# Side-chain swaps in a minibinder against a bacterial antibiotic biosynthesis monooxygenase

Target monooxygenase: MQALIVVATIVAKAGAEQQVEHALQKLIAPTRMEAGCIQYVLHRDLDQPGVFVFIETWQSRELHAQHMQSAHLAEYGRSVSGLVESWDVKLLNSLA

Starting minibinder, 64 residues: SDKLLDALYKRVFKYQEYFSGKKGVALLEYLEEKIKKMSEEDAEKFAKGFIAFMEEYYEKKKKQ

Modelled complex:
């Protein structure tokens, strides 16, 4: 079974960039403790201060699905209500 | 309540591959606004119905 690669992009609304960044940072420790989390790293776009990207590696799609139902992710979602412009999550198999 | 909203967030995130860009944000904002205008009893009924609908619809879609 090949590991799952996940790329999640979160775009904060103008003026909410630091609040969203702080909320995303709070996800890191609890997520890294989840079963199946191999890598979970938060990045900020070099040119757009409100664009954030998680690059993640999970043992399986099923374990990542459990993460998507986690209490800490739901709590994150509530904490940034009204502050996020958009999000997108790509679930990927590596081709090389 | 926070528990009800958490349950709704969990379900939207569970099926997040069917929502991209602004769609997921719009759905969550709509759900929050709707629940805030309801009594606790009505909000619970609404949230349970919505969750059941999502599970039936998207689980069926996964098998196709």
């Amino acid at each position: 079974m090949q590991a799952l690669i996940v790329v999640a992009t979160i775009v904060a609304k103008a003026g909410a960039e630091q609040q969203v960044e702080h909320a995303l940072q709070k996800l890191i420790a609890p997520t890294r403790m989840e079963a199946g989390c191999i890598q979970y790293v938060l990045h900020r776009d070099l040119d757009q201060p409100g664009v954030f990207v998680f690059i993640e590696t999970w043992q399986s799609r099923e374990l990542h699905a459990q993460h998507m139902q986690s209490a800490h992710l739901a709590e994150y979602g509530r904490s940034v209500s009204g502050l996020v412009e958009s999000w997108d999550v790509k679930l990927l198999n590596s081709l090389a | 309540s926070d528990k009800l909203l958490d349950a709704l967030y969990k379900r939207v995130f569970k099926y997040q591959e069917y929502f991209s860009g602004k769609k997921g944000v719009a759905l969550l904002e709509y759900l929050e606004e709707k629940i805030k205008k309801m009594s606790e009893e009505d909000a619970e009924k609404f949230a349970k119905g919505f969750i059941a609908f999502m599970e039936e619809y998207y689980e069926k879609k996964k098998k196709q």

The site on the target combined a helical surface, including M68, Q69, L73, A74, G77 and R78, with a strand containing E85 to V89. The binder's first helix lay against the helical surface through L5, D6, Y9, K10, F13 and K14, while its V12 and F13 reached target W87. In the following loop, binder G21 formed a backbone-to-backbone hydrogen bond with W87. The second helix met the strand and target K13 and S81.

All structures and outcomes reflect a computational model's assessment of the interface, not laboratory measurements.

## Round 1: K10→N, F13→L, Q16→E and E29→A

Together, these swaps were predicted to be strongly deleterious relative to the starting binder. Binder K10 had rested against target Q69 and A74, F13 against M68, L73, G77 and W87, and Q16 against M68 and V89, while E29 had formed a salt bridge with target K13. The variant could not be placed reliably, so its contacts were unknown, and no single swap could be blamed. The starting sequence remained the working design.

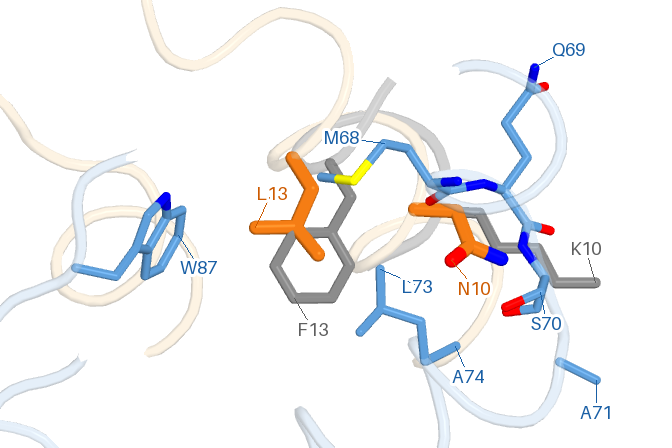
F13→L and K10→N are overlaid on the earlier pose, with old side chains gray, new ones orange, and target residues including M68, Q69, A74 and W87 blue. Dashes in these pictures mark polar contacts in a single prediction; the text counts only contacts that most of the models share.

## Round 2: S20→T

The S20→T swap was predicted to be neutral and was not kept. Serine in this binder loop only grazed target W87 and D88. Threonine, larger by a methyl group, settled against D88 without apparent advantage.

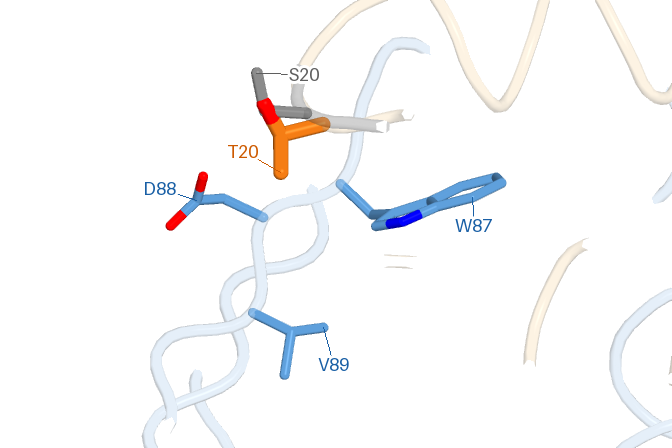
S20→T is shown beside target W87, D88 and V89.

## Round 3: S20→R

At the same position, S20→R was predicted to be beneficial and entered the working design. Arginine also lay against target D88, and since threonine had not helped, its positive charge near that acid was a plausible contributor. Elsewhere, binder D2 gained a salt bridge with target R78 and Q16 reached W87. Binder F13, E17 and L28 lost their respective contacts with target G77, R61 and W87, so the effect may not have been purely local.

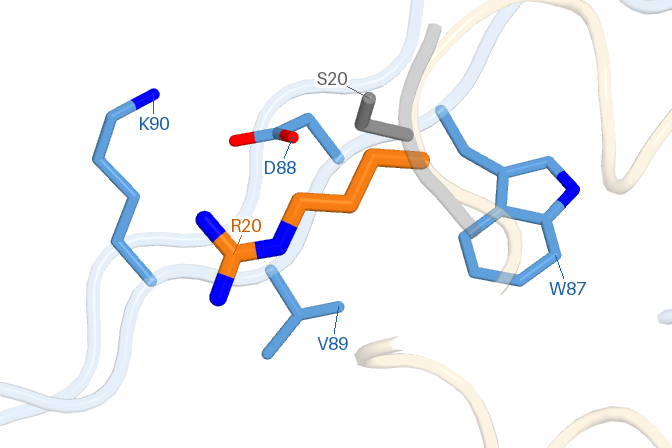
S20→R is shown with target W87, D88, V89 and K90.

## Round 4: F13→Y

The prediction for F13→Y was neutral, and phenylalanine stayed. Both rings contacted target M68, L73 and W87 from the binder's first helix, suggesting that this hydrophobic patch tolerated an added hydroxyl but gained nothing from it.

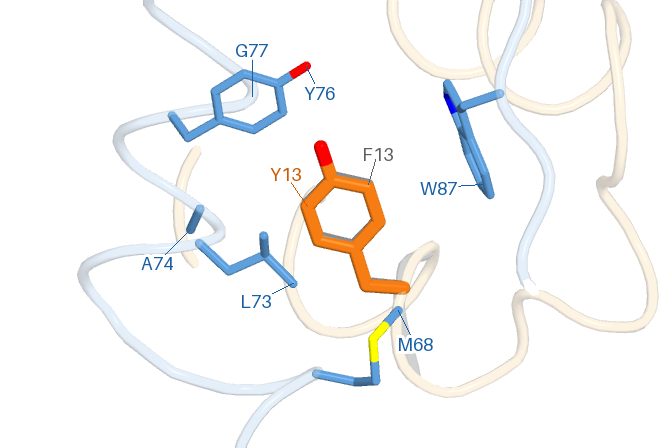
F13→Y is shown among target M68, L73, Y76 and W87.

## Round 5: L5→K, Y9→I, F13→L and K14→G

This set of first-helix swaps was predicted to be strongly deleterious and was discarded. Binder Y9 had covered target A74, G77 and R78 and hydrogen-bonded to the G77 backbone. Binder L5 had touched target R78, F13 the hydrophobic patch, and K14 target Q69. No dependable pose emerged for the variant. Losing aromatic surface, placing lysine near R78 and putting glycine in a helix could each have contributed.

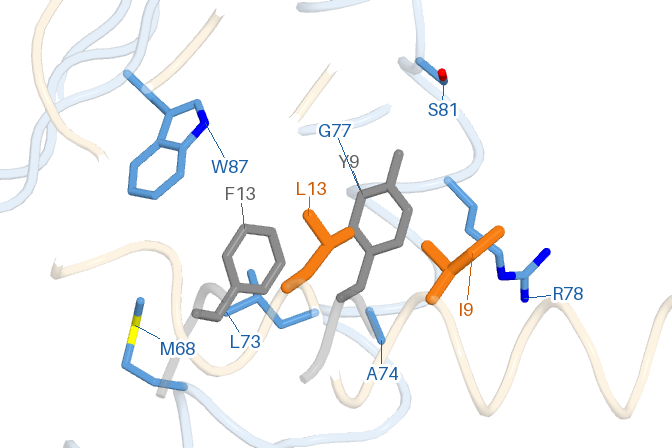
Y9→I and F13→L are overlaid on the earlier pose near target M68, L73, G77, R78 and W87.

## Round 6: K62→R

The conservative K62→R swap was predicted to be beneficial and was carried forward. Neither side chain, in the binder's third helix, made a persistent contact with the target, so the contacts did not explain the gain.

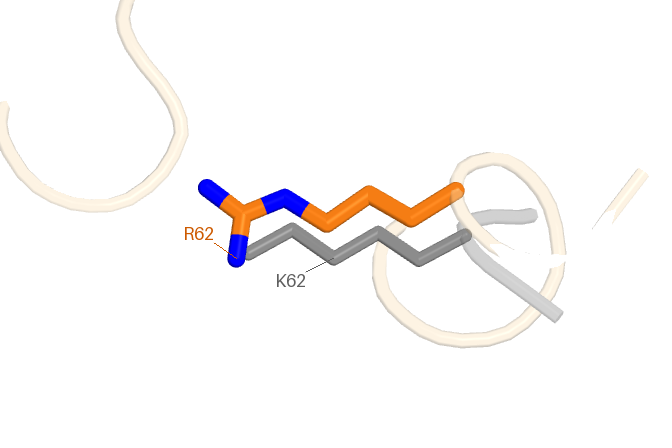
K62→R is shown with no target residue near enough to draw.

## Round 7: R20→S

The reversal R20→S was predicted to be strongly deleterious, so arginine stayed. In the working design, binder R20 now formed a salt bridge with target D88, whereas serine only brushed W87 and D88. Binder Y9 also lost its hydrogen bond to target G77, and binder R62 approached the like-charged target R61, although binder E17 regained its salt bridge there. Charge pairing with D88 appeared valuable in this background.

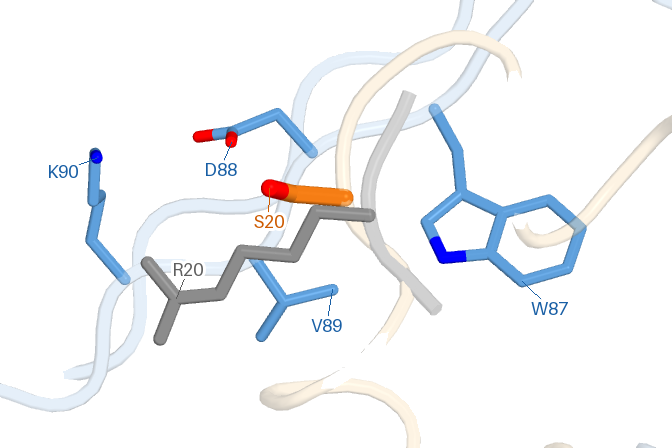
R20→S is shown next to target W87, D88, V89 and K90.

## Round 8: Q16→H

In the binder loop, Q16→H was predicted to be beneficial and was adopted. Histidine preserved glutamine's contacts with target M68, W87 and V89 and added L91. Its flat ring probably fitted this largely nonpolar surface better than a flexible amide did.

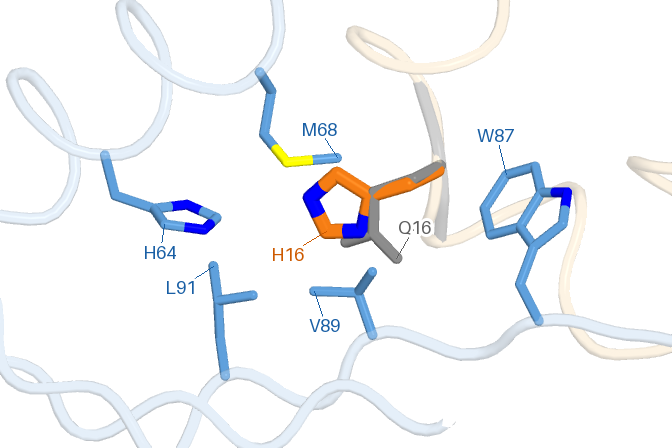
Q16→H is shown with target H64, M68, W87, V89 and L91.

## Round 9: E32→Y

The second-helix swap E32→Y was predicted to be deleterious and was dropped. Glutamate had hydrogen-bonded to target S81, whereas tyrosine merely leaned against it, and binder V12 lost contact with target W87. A bulky ring seemed a poor substitute for the polar interaction with this small loop residue.

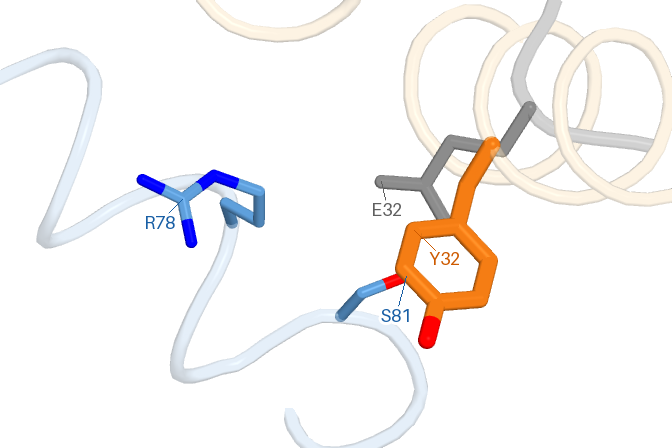
E32→Y is shown near target R78 and S81.

## Round 10: F13→L

On its own, F13→L was predicted to be strongly deleterious, and F13 was retained. Leucine still reached target M68, L73 and W87, but not G77. Binder L5 and Y9 lost their packing against target R78, and K14 against Q69, although K10 gained a backbone hydrogen bond with Q69. Given that tyrosine had been tolerated, an aromatic ring here probably helped seat the whole helix. This swap may also have contributed to the losses in rounds 1 and 5.

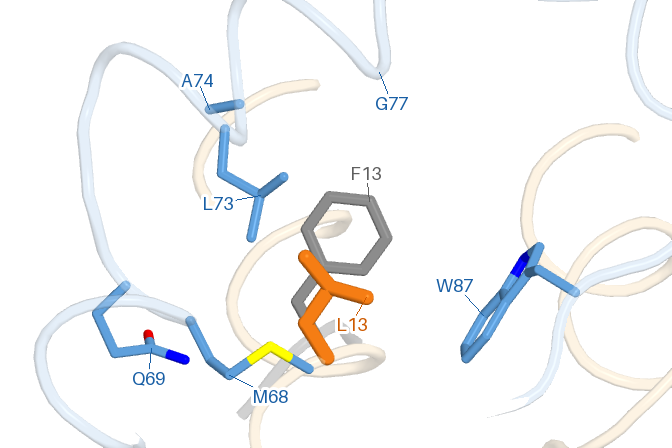
F13→L is shown among target M68, L73, G77 and W87.

## Round 11: R11→E, R20→S, L28→M and M38→L

This combination was predicted to be beneficial, and all four swaps entered the working design. In the second helix, binder M28 rested on target W87, which leucine had scarcely reached. Binder F19 also gained contact with W87, while F13 lost target G77. Binder positions 11 and 38 had no stable target contact before or after.

Serine 20 gave up the salt bridge with target D88, as in round 7. Closer packing around W87 may have compensated, but no individual swap could be credited.

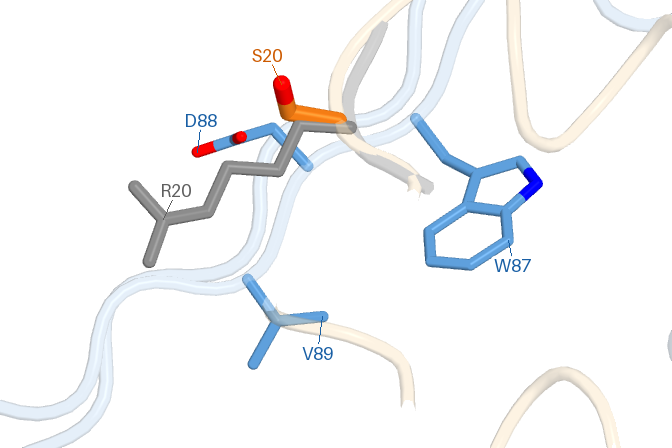
R20→S is shown beside target W87, D88 and V89.

## Round 12: Y9→F

Removing a hydroxyl through Y9→F was predicted to be neutral, and tyrosine stayed. Either ring covered target A74, G77 and R78, suggesting that the hydroxyl was dispensable at this stage. Binder S20 gained packing and a hydrogen bond with target D88, while binder D6 and F19 lost packing against R78 and W87, respectively.

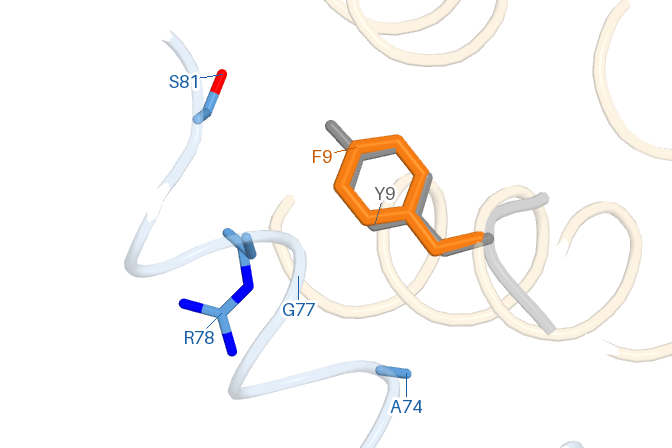
Y9→F is shown against target A74, G77, R78 and S81.

## Round 13: H16→Q

Restoring glutamine through H16→Q was predicted to be deleterious, so histidine remained. Glutamine kept target M68, W87 and V89 but lost L91, mirroring round 8 and supporting a role for that contact. Binder K14 and F19 also parted from target Q69 and W87, respectively, while K10 gained a backbone hydrogen bond with Q69.

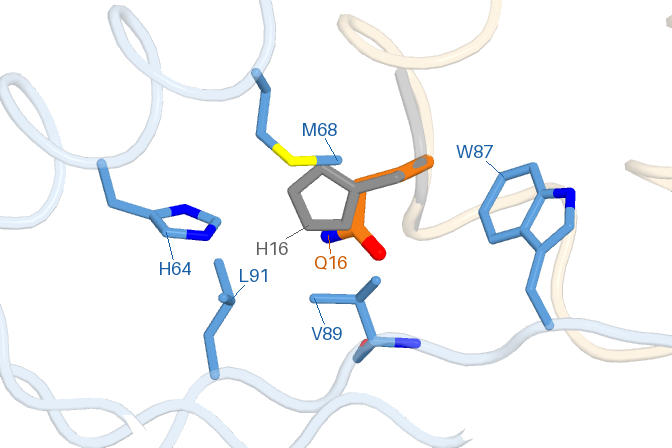
H16→Q is shown with target H64, M68, W87, V89 and L91.

## Round 14: E17→M, S20→R, V25→N and K61→R

These swaps were jointly predicted to be deleterious and were not kept. In the second helix, binder V25 had touched target V84 and S86, whereas asparagine contacted V84 through W87 and hydrogen-bonded to the V84 and E85 backbone. Binder R20 hydrogen-bonded to the target V89 backbone, M17 only skimmed target R61, and binder position 61 remained without a lasting contact.

However, binder G21 lost its backbone hydrogen bond with target W87, and binder F19 and D6 lost packing against W87 and R78. The new polar contacts may have come at the expense of the loop's pairing with the strand, although the cause was not isolated.

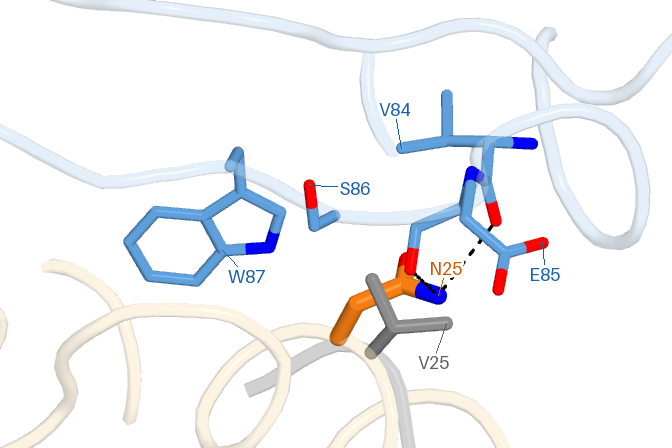
V25→N is shown along target V84, E85, S86 and W87.

## Round 15: V12→G, H16→Q, S20→R and M28→L

The prediction for this group was strongly deleterious, leaving the working design unchanged. Binder V12 and M28 had both pressed against target W87, but glycine hardly reached it, leucine made no consistent contact, and binder F19 lost it too. Binder Q16 lacked histidine's contacts with target V89 and L91. Binder R20 gained packing against W87 and D88, a salt bridge with D88 and a hydrogen bond to the V89 backbone, yet the thinner hydrophobic packing probably outweighed these.

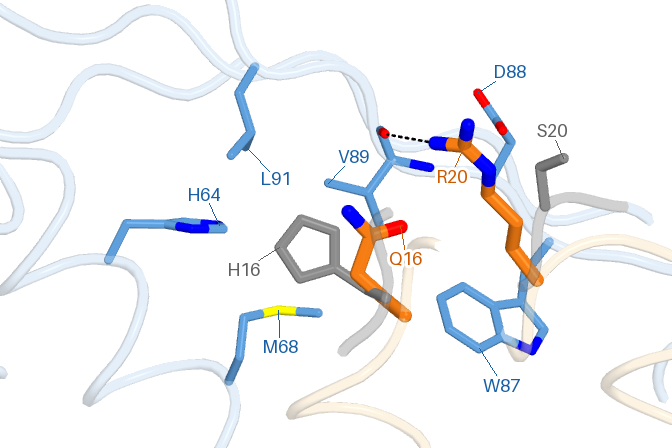
H16→Q and S20→R are shown with target M68, W87, D88, V89 and L91.

## Round 16: Y9→A

The Y9→A truncation was predicted to be deleterious and was rejected. Alanine retained target A74 but could not reach G77 or R78. Binder V12 and F19 lost packing against target W87, and D6 against R78, although S20 gained a hydrogen bond to D88. Together with round 12, this suggested that the ring was the useful part of Y9.

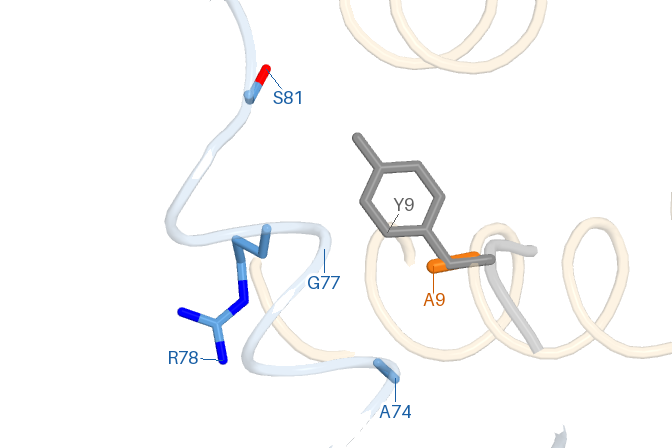
Y9→A is shown against target A74, G77, R78 and S81.

## The final design and the target's preferences

The best design overall came from round 11: SDKLLDALYKEVFKYHEYFSGKKGVALMEYLEEKIKKLSEEDAEKFAKGFIAFMEEYYEKKRKQ

It differed from the start by R11→E, Q16→H, L28→M, M38→L and K62→R. Together these were predicted to be strongly beneficial, and the interface was modelled with confidence.

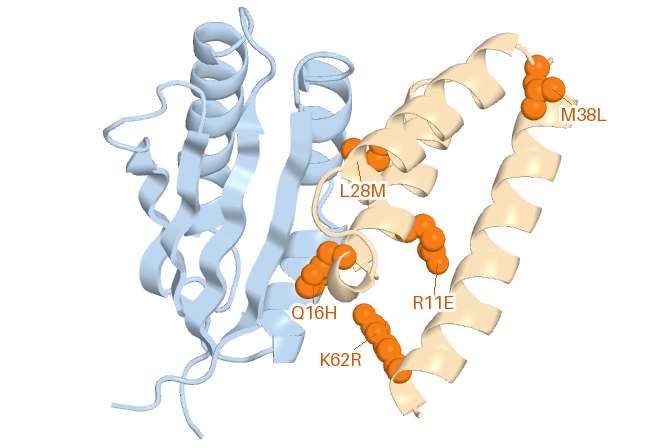
The final complex is shown with the target pale blue, the binder pale orange and the side chains that differ from the start as orange spheres.

The predictions favored aromatic rings at binder positions 9 and 13, the former over target A74, G77 and R78 and the latter against M68, L73 and W87. Phenylalanine or tyrosine served at either. They also favored histidine at binder position 16, reaching target L91, and a hydrogen-bonding glutamate at 32 beside target S81.

In the best design, binder V12, F19 and M28 surrounded target W87, G21 paired with its backbone, and V25 lay against the neighboring residues. Acidic binder D2, D6 and E29 paired with target R78 and K13, and binder K22 with target E85, though none of these features was tested alone. Arginine at binder position 20 helped in some backgrounds but was not essential, and its benefit at 62 remained unexplained.

The predictions disfavored leucine at binder position 13, alanine at 9, glutamine at 16 and tyrosine at 32. They also disfavored combinations that loosened the packing or backbone pairing at target W87, even when new polar contacts formed nearby.